# Design review: a minibinder for an MPN domain-containing protein from Rhodospirillales

The surface under review is one helix of the target, an MPN domain-containing protein from Rhodospirillales, together with the loops and strand edges around it. The helix exposes proline, phenylalanine and methionine side chains among charged ones, and a 93-residue minibinder with three helices lies across it. All structures here are computed, and every effect is a model's prediction that no experiment has confirmed.

Target sequence: MIEIKQFIFDQVTLAAEDAYPFECCGLLTGSRNNKQQTRVIRAVPSPNVTCGDPRVSFEIDPQIRFDLMRQIFGSSKNEKIIGHYHSHPDRPPLPSARDLAMAYEPELIWFIIGVSYGETVATAAHLLNSTGIAFTELKIVISEQKKLE

Starting binder: MSLEEIERRAREGYAEIYREDRDGEEVRELMLDLAALAAQIARGRRDREYYLRIAEEMRSAVEELRREHGVDDEHARRLAELLEALIEALRSS

Computed backbone of the complex, before any changes:
């Protein structure tokens, strides 16, 4: 399963709605107890730098990815890049053939937001298996966060 | 060395480190970042100064990694070699 706090879930789905009819994207950080028990810590938005049609493709800005990796390793926190999110305008939240062709990182979480007419209609999380050739759907658990002062 | 070959070798390096169960090590994540960068450049992106700046920042990170950890790690050496190949490919295109 993947646990995501309500405010992070809202951040990601709002970004997907705001980008419609284009794909939005960004990185997810978190911690894992094992491959099936993951807690999201942050969603880090990226511009969609795809060279292709942004209504059906996405690419994470490599500067955003590198900067985030360096920030995490400069910290003493147990935080890692665990995956990414992107939206599917007018498509289901399932990995496409293009998504599979771009997949090369084992155990990466793909959080996909289906948006129809500018509104989130579905979300799904997928885990790329250890061989990097198949996805397994993860249960999404949304939890509340109380802000601390 | 071609961008495609750099990506392939970086992916192989990542996979080797992954099989050694070296969770959370910076060398593993930098190898993955290098593979991803090579792949993105190869897909027809032509703003080479943008990618070169990122690659040079990665070079600094790799140099810091090798100094701070005192690691004469074969993976860190391979990472540095592949990164220099990437920089050379960007400068000669």
């Amino acid at each position: 399963m993947i646990e995501i706090k309500q405010f992070i879930f809202d951040q990601v789905t709002l970004a997907a709605e705001d980008a419609y009819p284009f794909e939005c994207c960004g990185l997810l950080t978190g911690s894992r107890n094992n491959k099936q028990q993951t807690r999201v810590i942050r969603a880090v938005p990226s511009p969609n730098v795809t060279c292709g049609d942004p209504r059906v493709s996405f690419e994470i800005d490599p500067q955003i990815r590198f900067d985030l990796m360096r920030q995490i390793f400069g910290s003493s926190k147990n935080e890692k890049i665990i995956g990414h999110y992107h939206s599917h305008p007018d498509r289901p939240p399932l990995p496409s053939a293009r998504d599979l062709a771009m997949a090369y990182e084992p155990e990466l979480i793909w959080f996909i937001i289906g948006v129809s007419y500018g509104e989130t209609v579905a979300t799904a999380a997928h885990l790329l298996n250890s061989t990097g050739i198949a996805f397994t759907e993860l249960k999404i658990v949304i939890s509340e966060q109380k802000k601390l002062e | 060395m071609s961008l495609e070959e750099i990506e392939r070798r970086a992916r192989e390096g990542y996979a080797e480190i992954y099989r050694e169960d070296r969770d959370g090590e910076e060398v593993r994540e930098l190898m993955l970042d290098l593979a991803a960068l090579a792949a993105q450049i190869a897909r027809g992106r032509r703003d080479r100064e943008y990618y070169l700046r990122i690659a040079e920042e990665m070079r600094s990170a790799v140099e810091e990694l090798r100094r701070e950890h005192g690691v004469d790690d074969e993976h860190a050496r391979r990472l540095a070699e592949l990164l220099e190949a990437l920089i050379e490919a960007l400068r000669s295109s």

The binder's second and third helices cover the target helix from Pro62 to Phe73, while its first helix reaches target Tyr104, Pro106 and Glu107. Each candidate is built on the incumbent, the best design so far, and compared with it.

## 1. Y50V

The Y50V variant is predicted to have lower affinity for the target. Tyr50, on the binder's third helix, hydrogen bonds to target Asp61 and rests against Pro62 and Gln63. Valine keeps no lasting contact, probably because it has neither the reach of the ring nor its hydroxyl. The starting design remains the incumbent.

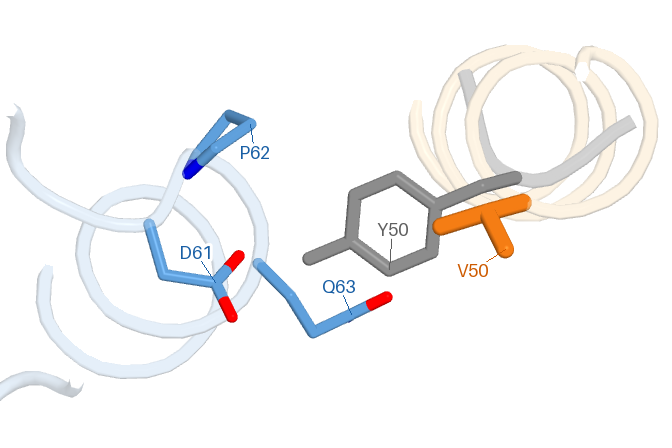
Y50V beside target Asp61, Pro62 and Gln63, with the old side chain in gray, the new one in orange and target residues in blue. Throughout, dashed lines are the polar contacts of just the one model drawn; the discussion ignores those that don't recur across predictions.

## 2. E25D

With E25D, the binder is expected to bind about as tightly as before. This loop position only grazes target Phe73, whichever acid it carries. Elsewhere, binder Asp23 gains a salt bridge to target Lys80 and binder Arg46 settles against target Val49, without a clear net benefit. The substitution is not kept.

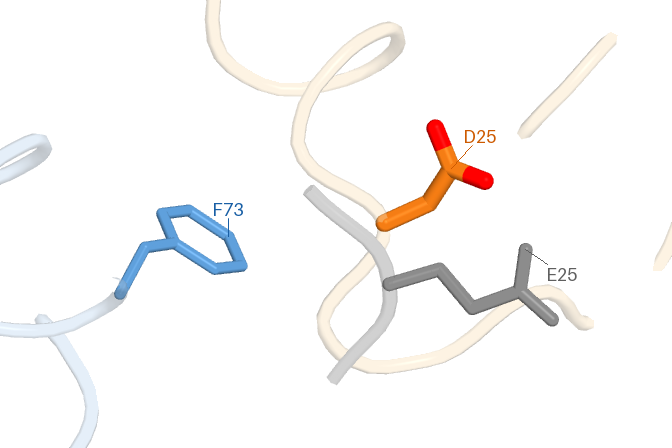
E25D with target Phe73.

## 3. G24R

Were the binder to take on G24R, the predicted result would be little change in binding. Gly24, in the same loop, lies just within reach of target Phe73 and Lys80, and arginine finds no steady partner. Binder Leu32 picks up a contact with target Arg65, but the incumbent stands.

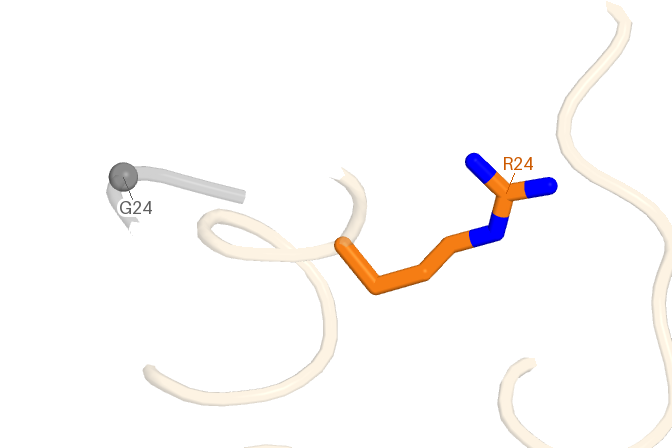
G24R, with the old binder overlaid on the new pose and no target residue near enough to draw.

## 4. A36Q, R53K and I54V

As a result of A36Q, R53K and I54V, computed affinity decreases. On the binder's second helix, Gln36 only skims target Arg65, Tyr104 and Glu105, little advance on alanine's brush with Tyr104. On the third, Lys53 forms a hydrogen bond to target Gln63, which arginine hardly reached.

Val54 keeps isoleucine's contact with Gln63 but loses target Pro62. Thinner cover over the proline may outweigh the new hydrogen bond, although the substitutions are not tested apart. None is carried forward.

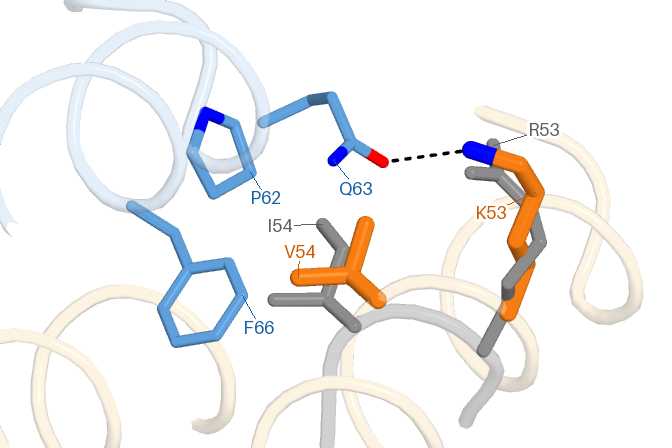
I54V and R53K with target Pro62, Gln63 and Phe66.

## 5. R11W, A36M and E57Q

The modelled effect of R11W, A36M and E57Q together is favorable for binding. Trp11, on the binder's first helix, lies against target Tyr104 as arginine did, now offering an aromatic face. Met36 is long enough to pack on target Arg65. Gln57 preserves glutamate's hydrogen bond to target Gln63 and its packing on Phe66, while removing a negative charge close to Asp67.

Elsewhere, binder Asp23 pairs with target Lys80, binder Leu32 meets Arg65, and binder Tyr14 slips off target Pro106. Added packing and relief of repulsion are both plausible explanations, and the credit belongs to the set. This candidate becomes the incumbent.

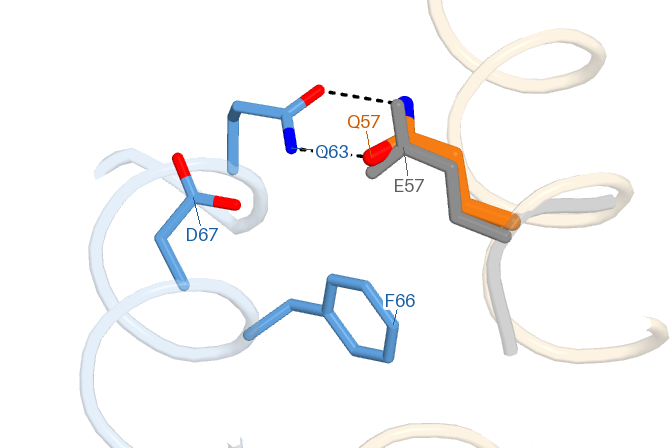
E57Q with target Gln63, Phe66 and Asp67.

## 6. Y14A

With Y14A in place, predicted binding rises. Tyr14, on the first helix, makes only glancing contact with target Tyr104, Glu105 and Pro106 in the incumbent, and alanine makes none that lasts.

The changes of note are elsewhere. Binder Glu26 packs on target Met69, binder Arg28 pairs with Glu105, and binder Glu29 gains a hydrogen bond involving the backbone with target Arg65. Meanwhile, binder Tyr18 and Tyr50 lose their packing on target Pro106 and Pro62, respectively. Removing a bulky, underused ring may let the binder seat differently. Ala14 joins the incumbent.

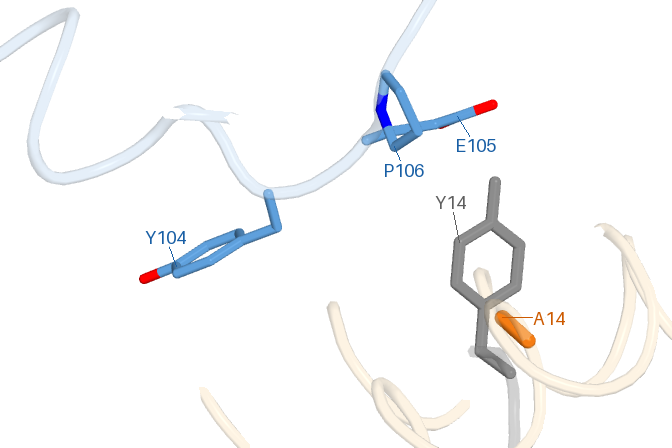
Y14A with target Tyr104, Glu105 and Pro106.

## 7. A61E

A61E is predicted to be a strongly affinity-reducing change. Ala61, on the third helix, sits against target Phe66 and Arg70, and with glutamate there the complex cannot be placed with confidence. A salt bridge to Arg70 might look available, but the likelier reading is that this spot has no room for a larger, charged group beside the phenylalanine. Alanine stays.

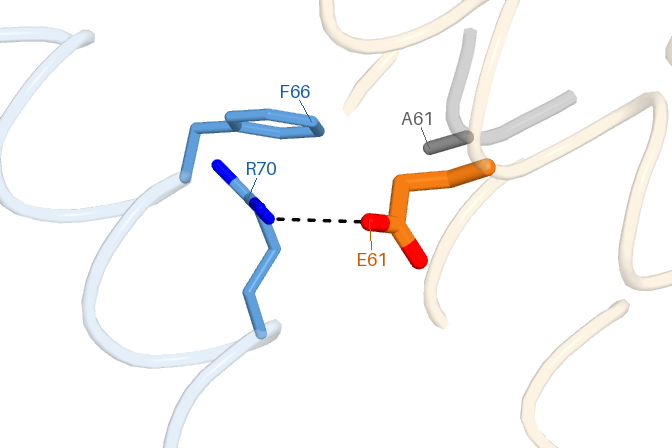
A61E with target Phe66 and Arg70.

## 8. L32I

With L32I, the binder is expected to bind more tightly. In the incumbent, Leu32 on the second helix packs on target Glu105, whereas isoleucine reaches both Glu105 and Arg65. Branching nearer the backbone may suit the space between the hydrocarbon stems of these charged residues.

Binder Tyr18 also regains target Pro106, and binder Arg45 hydrogen bonds to the backbone of target Cys51. The salt bridges from binder Asp23 and Arg28 disappear, as does a contact between binder Met36 and target Pro62. The candidate becomes the incumbent.

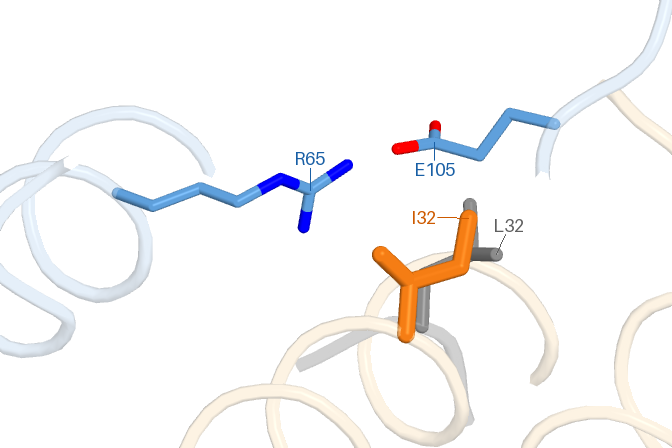
L32I with target Arg65 and Glu105.

## 9. E26L

Introducing E26L would bring a predicted loss of binding. Glu26, early in the second helix, packs on target Met69 and Phe73 and forms a salt bridge with Arg70. Leucine retains the packing but cannot pair with the arginine, which suggests that the charge matters even beside hydrophobic neighbors.

Binder Leu30 also loses target Phe66, binder Ala61 loses Arg70, and binder Arg45 gives up its hydrogen bond to target Cys51. Glutamate is retained.

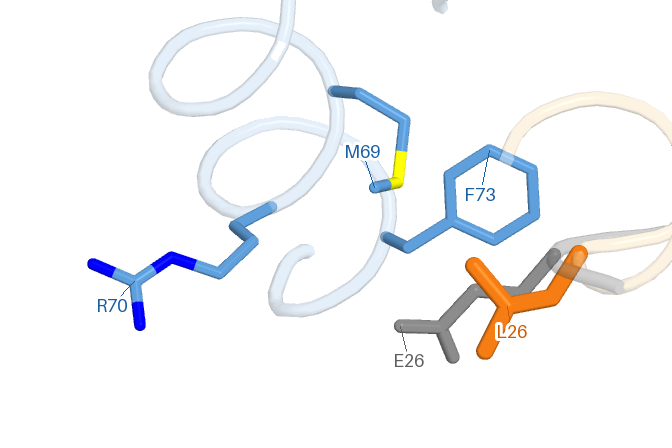
E26L with target Met69, Arg70 and Phe73.

## 10. L30Y, D33W and I54H

Under L30Y, D33W and I54H, computed affinity drops sharply, though each new side chain finds partners. Tyr30 keeps leucine's packing on target Phe66 and Met69 and adds a hydrogen bond to Arg70. Trp33 spreads over target Pro62, Phe66 and Met69 but forfeits aspartate's salt bridge to Arg65. His54 hydrogen bonds to target Gln63 and leaves Pro62.

Binder Glu26 loses target Met69, and the hydrogen bonds from binder Glu29 to Arg65 and binder Tyr50 to target Asp61 also go. The rings may crowd the middle of the interface, but no one substitution can be blamed. The incumbent is unchanged.

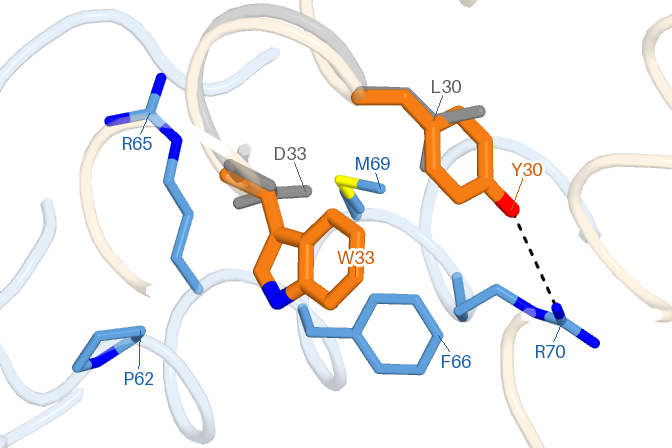
D33W and L30Y with target Pro62, Arg65, Phe66, Met69 and Arg70.

## 11. Y18W

The modelled effect of Y18W is roughly neutral for binding. On the first helix, tryptophan does what tyrosine does, lying against target Pro106 and Glu107 and hydrogen bonding to the glutamate. Either ring with a donor group seems to serve. Binder Arg45 loses its hydrogen bond to target Cys51 at no evident cost, and Tyr18 stays.

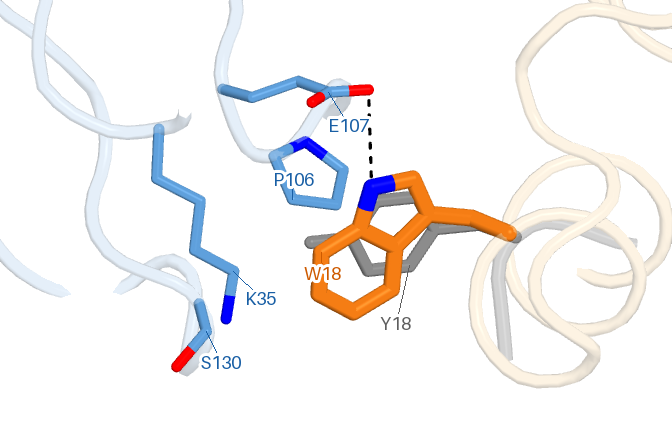
Y18W with target Lys35, Pro106, Glu107 and Ser130.

## 12. R45K

With R45K in place, predicted binding stays about level. Arg45, in the loop after the second helix, rests on target Cys51 and hydrogen bonds to its backbone, while lysine scarcely reaches it. As the previous candidate also suggests, this peripheral bond appears to contribute little. The incumbent keeps arginine.

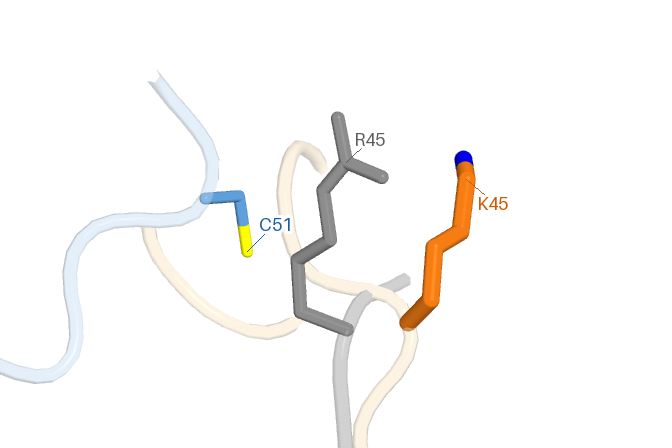
R45K with target Cys51.

## 13. R28M, D33N and G44S

Together, R28M, D33N and G44S are predicted to reduce affinity. Met28 loses arginine's faint contact with target Glu105 and Pro106, and Ser44 adds only a light touch on target Cys51, which glycine lacked. Asn33 trades aspartate's salt bridge to target Arg65 for a hydrogen bond and comes off Phe66.

Binder Glu26 loses target Met69, binder Met36 loses target Ile60, and binder Glu29 drops its backbone hydrogen bond with Arg65. The missing charge at position 33 is a reasonable suspect, as in candidate 10, but neither candidate isolates it. The set is discarded.

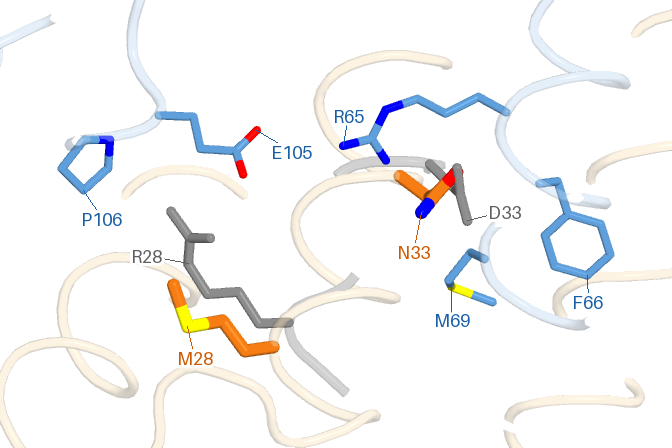
D33N and R28M with target Arg65, Phe66, Met69, Glu105 and Pro106.

## 14. G24E, R28I and R46L

With G24E, R28I and R46L, the binder is expected to bind much less tightly. The original residues are all marginal: Gly24 grazes target Phe73 and Lys80, Arg28 grazes Glu105 and Pro106, and Arg46 grazes Asp61. None of the replacements holds a contact.

Binder Glu25 and Gln40 gain polar contacts with target Lys80 and Glu59, respectively. However, binder Glu29 comes close to the like-charged target Glu105 and loses its backbone hydrogen bond with Arg65, while binder Tyr18 and Glu26 lose packing. Making the binder more negative near target acids may hurt, but the contacts do not fully explain so large a drop. The incumbent stands.

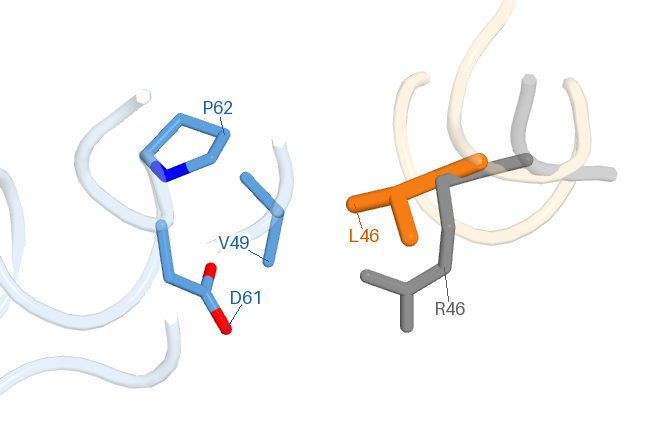
R46L with target Val49, Asp61 and Pro62.

## 15. I32M

Were the binder to adopt I32M, the prediction is weaker binding. Methionine keeps target Glu105 but loses Arg65. Binder Glu29 also loses its backbone hydrogen bond with Arg65, binder Leu30 leaves target Phe66, and binder Met36 leaves target Ile60. Isoleucine outperforms both leucine and methionine, so shape seems to matter here beyond hydrophobicity. Ile32 stays.

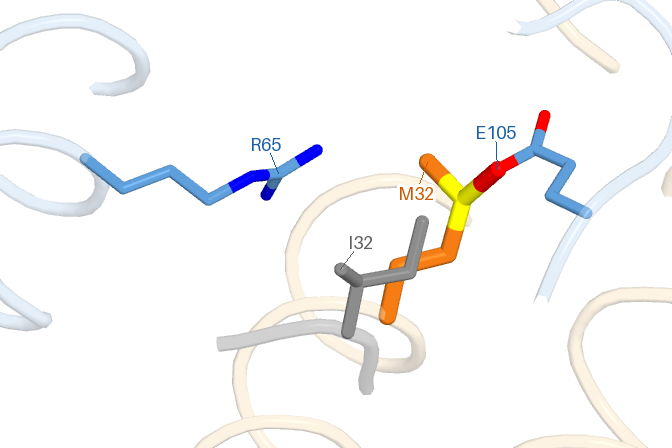
I32M with target Arg65 and Glu105.

## 16. L30A

As a result of L30A, computed affinity decreases steeply. Leu30 covers target Phe66 and Met69 from the second helix, and the alanine variant yields no reliable bound arrangement. A methyl group probably leaves too much of this hydrophobic patch unfilled. Leucine is retained.

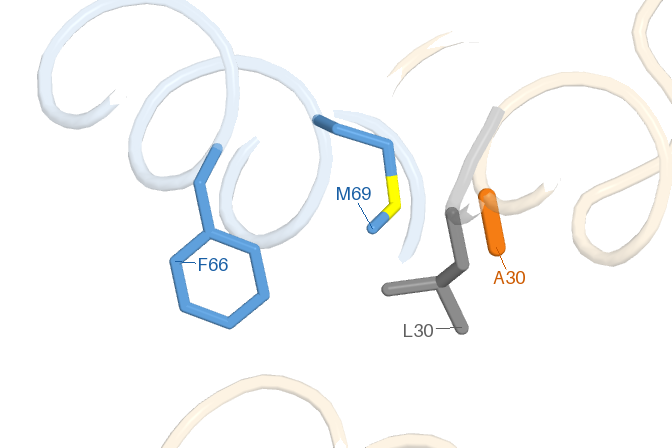
L30A with target Phe66 and Met69.

## What the target favors

The best design is candidate 8, which carries R11W, Y14A, L32I, A36M and E57Q. It is predicted to bind far better than the start, with a confidently modelled interface.

Final binder: MSLEEIERRAWEGAAEIYREDRDGEEVRELMIDLAMLAAQIARGRRDREYYLRIAEQMRSAVEELRREHGVDDEHARRLAELLEALIEALRSS

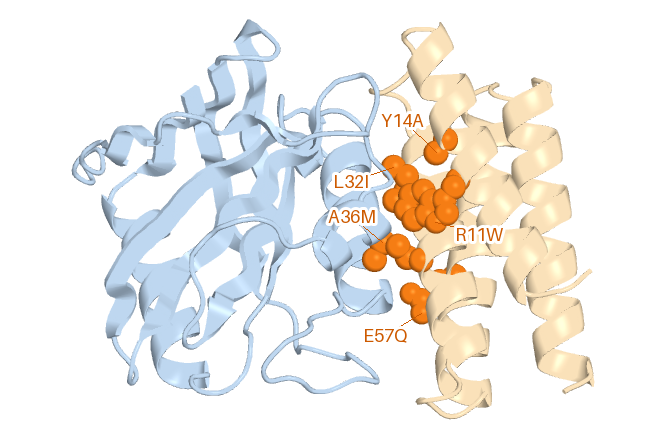
The final complex, with the target in pale blue, the binder in pale orange and side chains that differ from the start as orange spheres.

The predictions favor close-fitting nonpolar cover over target Phe66 and Met69, with leucine at binder position 30 and a small alanine at 61. Around this patch they favor acids facing the target's arginines: Glu26 for Arg70 and, less directly tested, Asp33 for Arg65. Binder Ile32 suits the space between target Arg65 and Glu105, and binder Tyr50 supplies the reach and hydroxyl for target Asp61.

On the first helix, the models prefer alanine to tyrosine at 14 and accept tyrosine or tryptophan at 18. Trp11, Met36 and a neutral Gln57 near target Asp67 are supported only as a group. Binder loop positions 24, 25 and 45 tolerate the single substitutions tried.

The predictions argue against shrinking binder Leu30 or Tyr50, placing glutamate at 61, removing the acid at 26, or loading positions 30, 33 and 54 with rings at once. Stripping the arginines at 28 and 46 while adding an acid at 24 is also disfavored, however slight their direct contacts look.